User: I have a nanobody and its target, a carrier domain-containing protein from Xenorhabdus.

Target: MENNIQAKILTIWEEVIGSSNVEPSALFLEQGANSLHLIKLASLVSKAFNIHVSSVDVFTAGNVQKLVEQLTNKHTQ

Starting nanobody: QVQLQESGGGLVQPGGSLRLSCAASGDLSSVLSVGWYRQAPGHQRELVAVKIGDGDIKYTESVKGRFTISRDNARKMVYLQMNSLKPEDTAVYYCNAILAVKYPGVEYLQFYWGQGTQVTVSS

The predicted pose of the binder on its target:
Amino acid sequence: MENNIQAKILTIWEEVIGSSNVEPSALFLEQGANSLHLIKLASLVSKAFNIHVSSVDVFTAGNVQKLVEQLTNKHTQ
Amino acid sequence: QVQLQESGGGLVQPGGSLRLSCAASGDLSSVLSVGWYRQAPGHQRELVAVKIGDGDIKYTESVKGRFTISRDNARKMVYLQMNSLKPEDTAVYYCNAILAVKYPGVEYLQFYWGQGTQVTVSS
């Protein structure tokens, strides 16, 4: 379950940031993320999982792995 | 509006130390993180260190164990202590603050930057 969610979010992030083979534990900021990248990730994740995720939530998670952990703990469906 | 001004850069020999300072002004009540980035000639600006909230500190791998970020909220200062400096640390260093901006139904991030301070480590 969590690995499937991680794969989906990672694919979304790779499209947003324009990179491939991103490590789930790599900080968004280390990858050159700006505010637009983080807003876009939040919007796409919200739509993909039919939940509310803000860009502040994405930023405070810090990387894909932490975002997945937070979403899995908060919105276990 | 937030303004950031760096100081403390300069020329230093390999193995030396510098302490960078960043004076912040304006409304800091919604600050999510403070950090330092650097940009060397011919490279993109890269993250060096970030302090998120009241506890999480992250460093880029190349500076771990050598650099320390700290914050003095009372004085509105952010610091970067740089030890064991190497020629590859040569860059313009930028202070950064990231704030949450919240209106009814809208929440987004705002990035603020200083003007930069040059650090040169002679080889």
């Amino acid at each position: 379950m969590e690995n499937n969610i991680q794969a989906k979010i990672l694919t979304i992030w790779e499209e947003v940031i324009g990179s491939s083979n991103v490590e789930p534990s790599a900080l968004f900021l280390e990858q050159g993320a700006n505010s637009l990248h983080l807003i876009k990730l939040a919007s796409l994740v919200s739509k993909a999982f039919n939940i509310h995720v803000s860009s502040v939530d994405v930023f405070t998670a810090g990387n894909v792995q932490k975002l997945v952990e937070q979403l899995t703990n908060k919105h276990t469906q | 509006q937030v303004q950031l001004q760096e100081s403390g850069g300069g020329l230093v020999q390999p193995g030396g130390s510098l302490r960078l300072s960043c004076a912040a002004s304006g409304d800091l009540s919604s600050v999510l993180s403070v950090g330092w980035y650097r940009q060397a000639p011919g490279h993109q600006r890269e993250l060096v260190a970030v302090k998120i909230g009241d506890g999480d500190i992250k460093y880029t791998e190349s500076v771990k164990g050598r650099f320390t970020i700290s914050r003095d909220n009372a004085r509105k200062m952010v610091y970067l202590q740089m030890n064991s400096l190497k020629p590859e640390d040569t860059a313009v260093y930028y202070c950064n603050a990231i704030l949450a901006v919240k209106y009814p139904g809208v929440e987004y991030l705002q990035f603020y930057w200083g003007q930069g301070t040059q650090v040169t480590v002679s080889s």

How does it sit?

Reply: Binder L32, S33, I52 and I98 gather around target F59. In CDR3, L109 lies against the target's helices, F111 covers target L29, N34 and S35, and E107 hydrogen-bonds to target S54. Framework L47 meets target L29 and E30. Numbering is sequential along each chain, not an antibody scheme. All structures and binding effects here are computed, not measured.

User: What does the binder swap S33→I do? This CDR1 serine rests on target F59.

Reply: Predicted binding is sharply reduced, and the mutant has no reliable pose. A bulkier, branched side chain may not fit beside that ring.

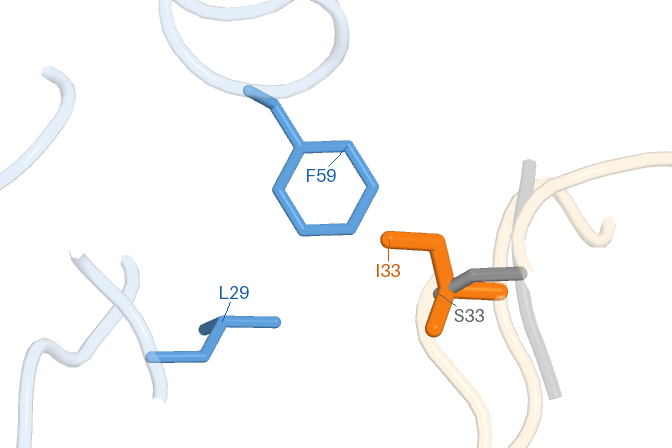
S33→I near target L29 and F59, with the old side chain gray, the new one orange and target residues blue. These views use one predicted model apiece and draw its polar contacts as dashes; the text goes by what most predictions agree on, which may be fewer bonds.

User: And K58→R, where the CDR2 lysine leans on target L27?

Reply: It is predicted to be neutral, so lysine stays. Arginine touches the same leucine, probably because both offer a long aliphatic stem.

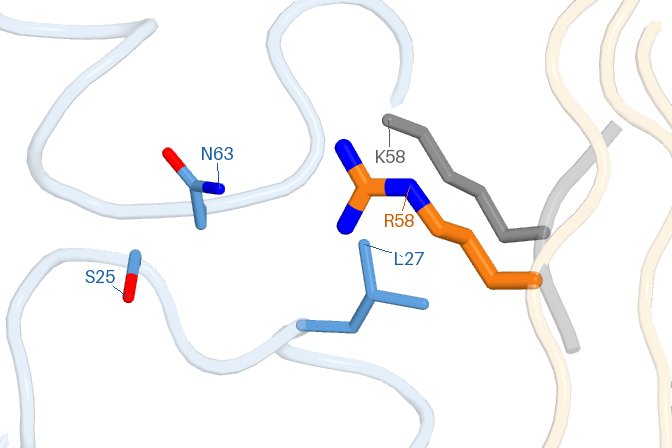
K58→R with target S25, L27 and N63.

User: L109 contacts target L38, S55, V56 and F59. What about L109→W?

Reply: That is predicted to destabilize the complex severely. No dependable pose emerges, and the indole is plausibly too large for this enclosed spot.

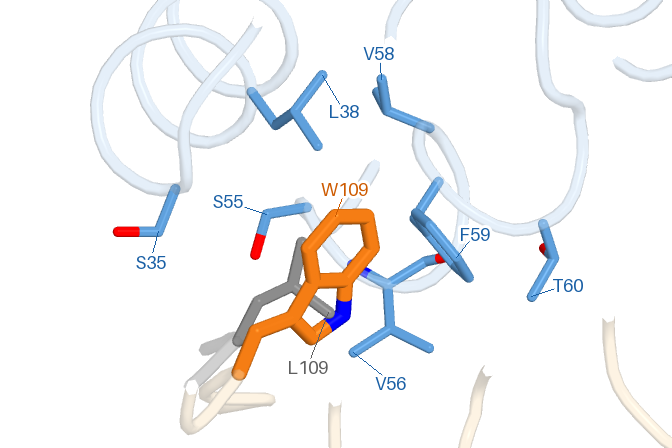
L109→W overlaid on the earlier pose, among target L38, S55, V56 and F59.

User: How does F111→Y fare, with the phenylalanine covering target L29, N34 and S35?

Reply: It is expected to hurt. Tyrosine keeps those contacts and hydrogen-bonds to the backbone of target A33, while binder T60 and E107 gain hydrogen bonds and L109 leaves target S55. The contacts don't explain the loss, though stripping water from the hydroxyl could be costly.

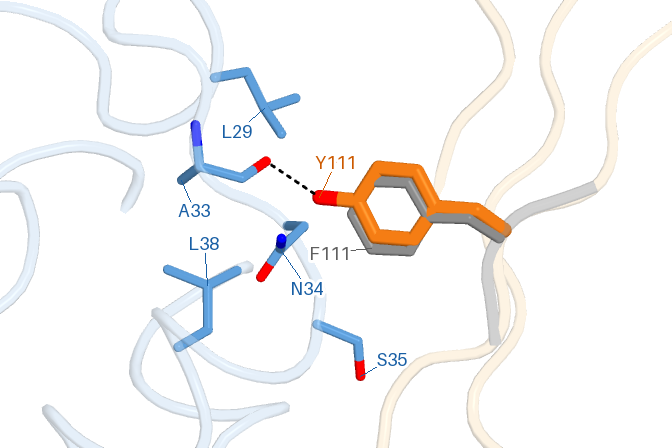
F111→Y beside target L29, A33, N34 and S35.

User: Suppose the leucine against target L38, S55, V56 and F59 turns polar, with L109→N?

Reply: The swap is predicted to be very damaging, and the mutant's placement is uncertain. An amide of roughly leucine's size likely suits these mostly greasy surroundings poorly.

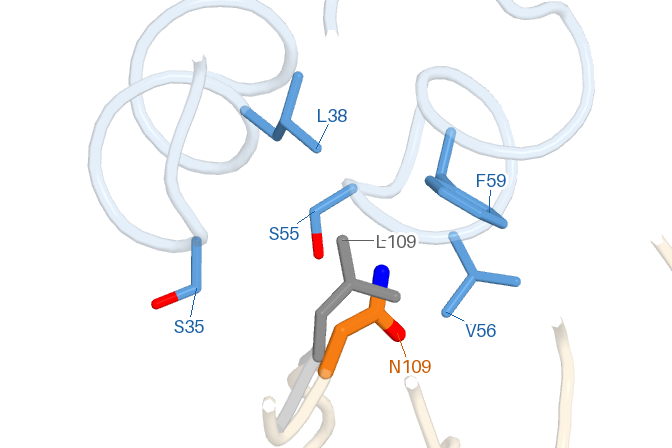
L109→N overlaid on the earlier pose, near target L38, S55, V56 and F59.

User: In CDR1, L32 touches target F59. What happens with L32→T?

Reply: Predicted binding is essentially unchanged, and leucine is retained. Threonine still reaches target F59. Binder K102 gains a salt bridge to target D57, but binder S33 and E107 each lose a contact, so the shifts may cancel.

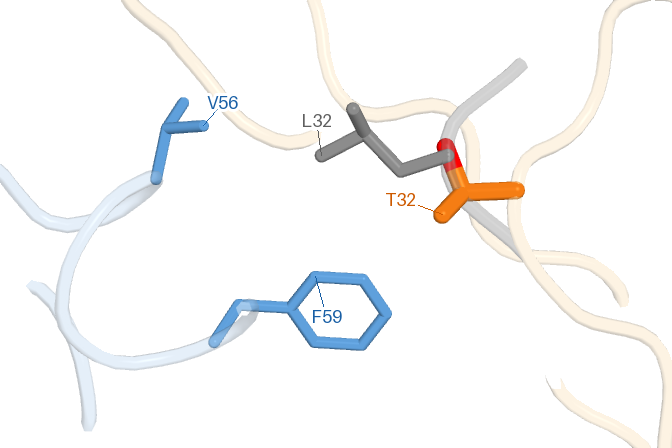
L32→T next to target V56 and F59.

User: What if F111→Q replaces the ring lying on target L29, N34 and S35?

Reply: It is predicted to be strongly deleterious, with no trustworthy pose. A flexible, polar side chain presumably cannot replace that flat hydrophobic surface.

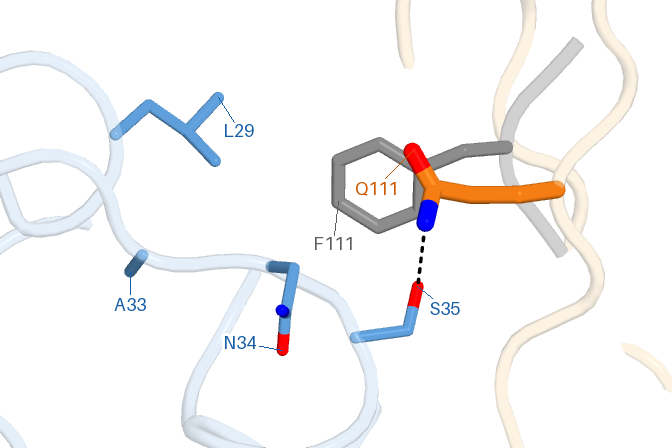
F111→Q with target L29, A33, N34 and S35.

User: CDR3's Y108 only grazes target S55 and V56. What about Y108→F?

Reply: This is predicted to be tolerated, without displacing the running best. Phenylalanine brushes the same residues, suggesting the hydroxyl contributes little.

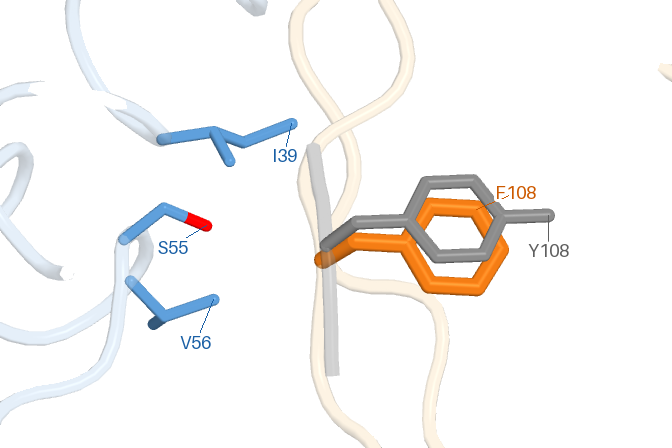
Y108→F near target I39, S55 and V56.

User: And L109→A, trimming the side chain that meets target L38, S55, V56 and F59?

Reply: Predicted binding is greatly improved, making this mutant the running best. A109 touches target V56, and its backbone hydrogen-bonds to target S55. Binder Y108 now reaches target I39, and F111 adds target A33 and L38, although E107 loses its bond to target S54. A small side chain seems to let the loop settle in a way that leucine, asparagine and tryptophan do not.

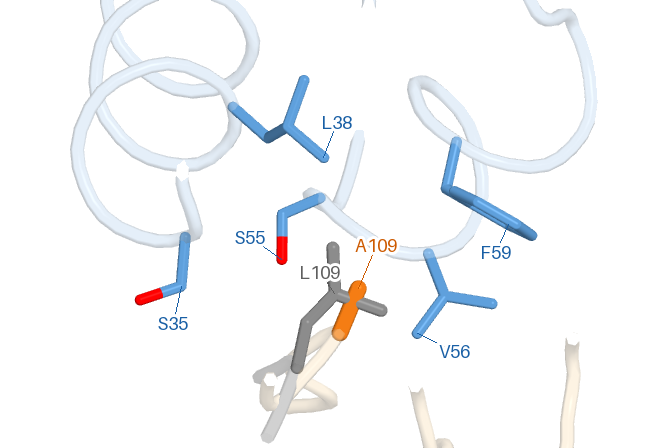
L109→A among target S35, L38, S55, V56 and F59.

User: With A109 in place, F111 spans target L29, A33, N34, S35 and L38. What does F111→L do?

Reply: It is expected to hurt badly. Leucine keeps only target N34 and S35. Its backbone and binder Q110 both hydrogen-bond to that serine, which apparently cannot make up for the lost hydrophobic packing.

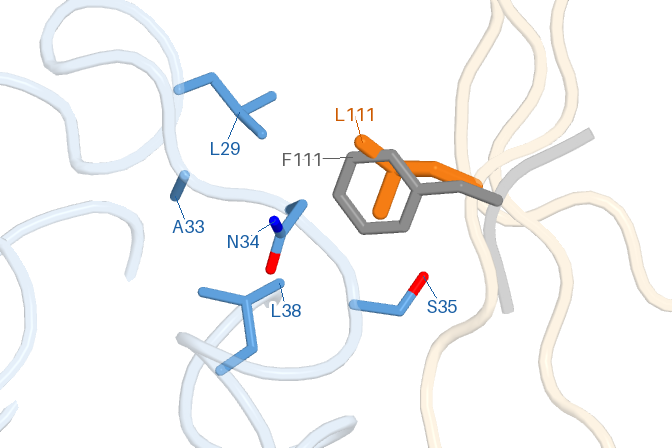
F111→L with target L29, A33, N34, S35 and L38.

User: I98, in CDR3, bridges target L29 and F59. How about I98→V?

Reply: The predicted effect is neutral, so isoleucine remains. Valine loses target L29 but holds F59, which binder A109 now also touches. The shorter branched side chain appears sufficient.

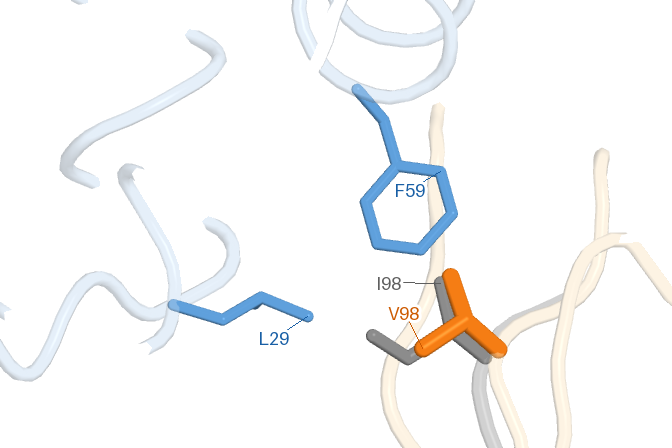
I98→V beside target L29 and F59.

User: Y108 now rests on target I39. What comes of Y108→V?

Reply: It is predicted to be beneficial, and joins A109 in the running best. Valine keeps the contact with target I39, while binder A100 gains target V56 and F111 loses target A33. A compact, branched residue may serve this contact while letting the loop fit more snugly.

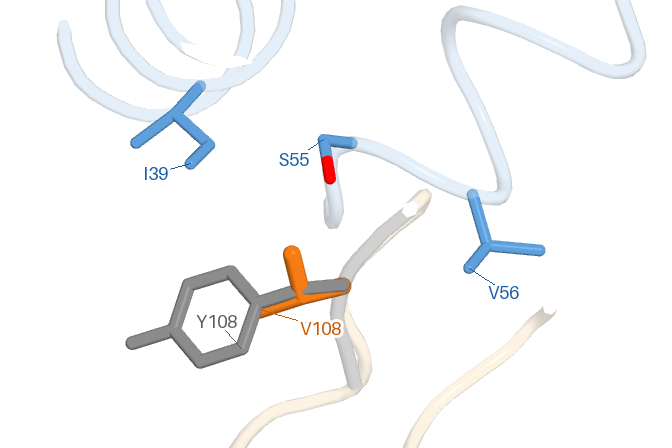
Y108→V near target I39, S55 and V56.

User: Its CDR3 neighbor Q110 hardly reaches target S35. And Q110→I?

Reply: Predicted binding is about unchanged, and glutamine stays. Binder F111 regains target A33, but isoleucine itself remains at the fringe, where side-chain chemistry probably matters little.

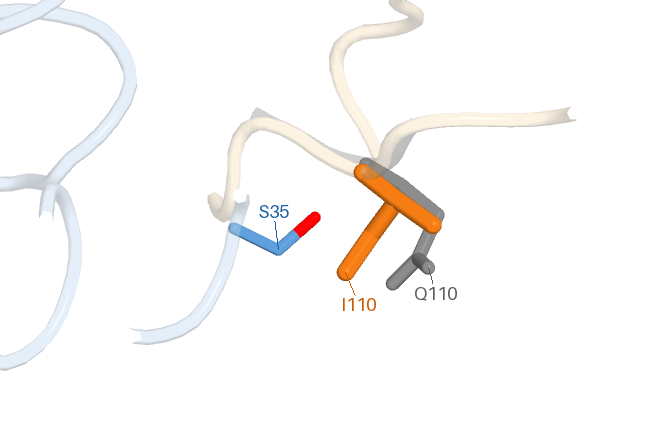
Q110→I beside target S35.

User: With V108 present, F111 contacts target L29, N34, S35 and L38. What does F111→L do in this setting?

Reply: It is again predicted to be highly damaging. The same hydrogen bonds to target S35 appear, but both target leucines are lost, and binder A100 leaves target V56. Leucine seems to lack the ring's reach.

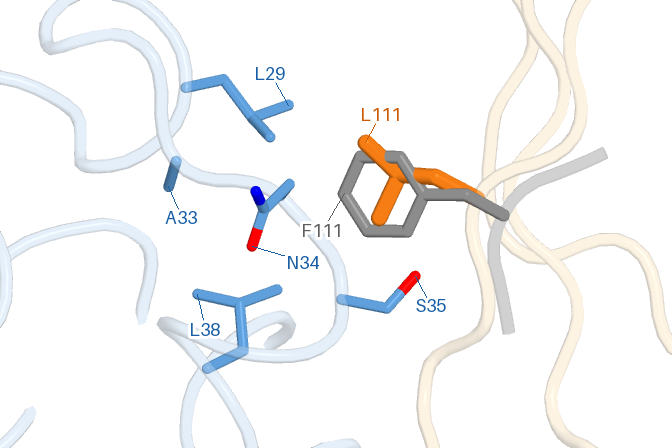
F111→L in the V108 design, with target L29, N34, S35 and L38.

User: What about I98→M, at the isoleucine between target L29 and F59?

Reply: Predicted binding is heavily reduced. Methionine keeps only target F59, binder F111 loses target S35 and L38, and A100 loses target V56. Valine also gives up target L29 without penalty, so the likelier cause is the longer, unbranched chain disturbing its neighbors.

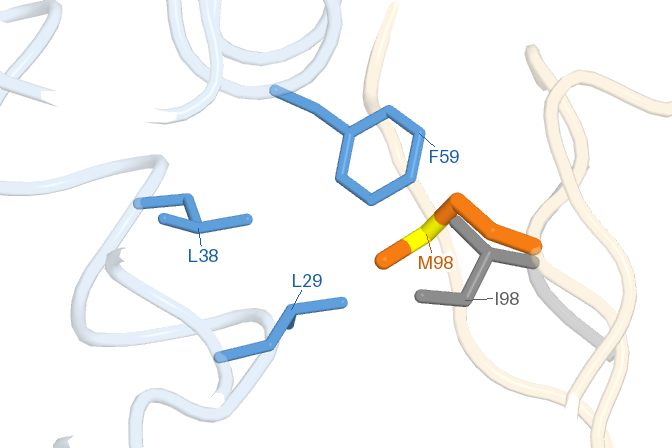
I98→M near target L29, L38 and F59.

User: And F111→S, removing the ring from target L29, N34, S35 and L38?

Reply: That is predicted to destabilize the complex greatly. Serine hydrogen-bonds to target S35 through both backbone and side chain, but the packing disappears, presumably leaving the target's leucines uncovered.

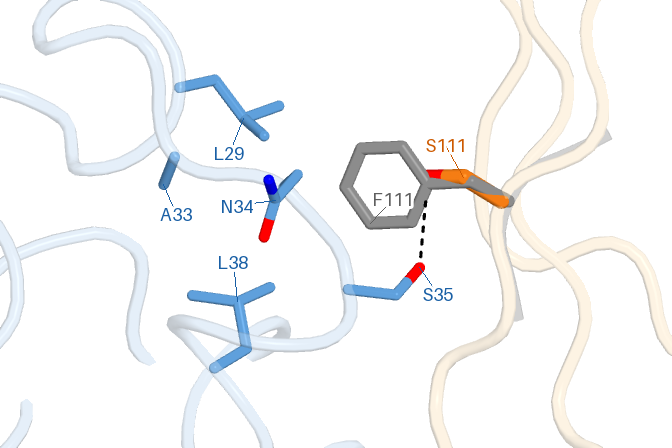
F111→S with target L29, N34, S35 and L38.

User: How does F111→Y do with V108 and A109 present, starting from those same contacts?

Reply: It is predicted to be deleterious, though less so than serine or leucine. Tyrosine keeps all the ring's contacts and again bonds to the backbone of target A33. The ring probably limits the harm, but the contacts don't reveal why the hydroxyl is unfavorable.

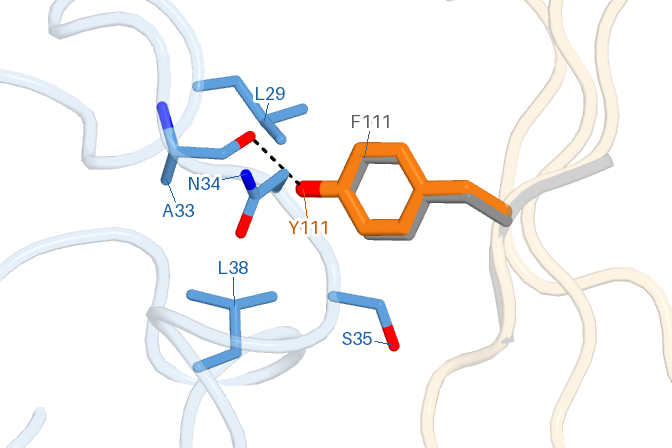
F111→Y in the V108 design, with target L29, A33, N34, S35 and L38.

User: Which design comes out best overall?

Reply: The one carrying Y108→V + L109→A. Its predicted binding is greatly improved over the start, and its interface is modelled with confidence.

Final nanobody: QVQLQESGGGLVQPGGSLRLSCAASGDLSSVLSVGWYRQAPGHQRELVAVKIGDGDIKYTESVKGRFTISRDNARKMVYLQMNSLKPEDTAVYYCNAILAVKYPGVEVAQFYWGQGTQVTVSS

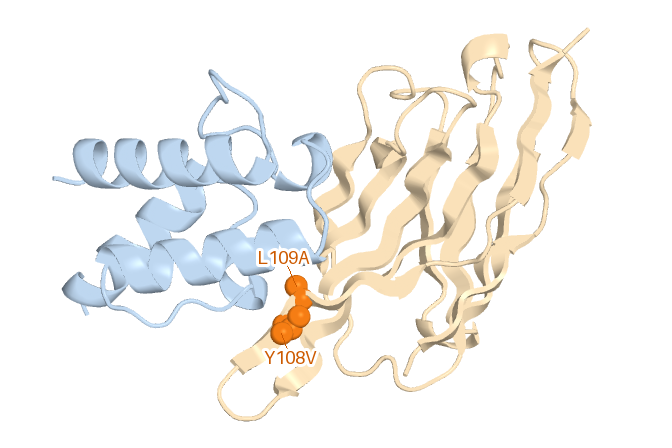
The final complex, with the target pale blue, the binder pale orange and the side chains of Y108→V + L109→A as orange spheres.

User: What does this target want from a binder?

Reply: The predictions favor a close-fitting CDR3 on a largely hydrophobic surface. Binder position 111 does best with phenylalanine across target L29, N34, S35 and L38. Position 109 favors alanine, with its backbone bonded to target S55, and 108 favors a compact valine against target I39. Around target F59, they favor branched isoleucine or valine at binder position 98 and a small serine at 33. Binder positions 32, 58 and 110 each accept the alternative tried.

They argue against bulk or an amide at 109, isoleucine at 33, methionine at 98, and trading the phenylalanine at 111 for extra hydrogen bonds.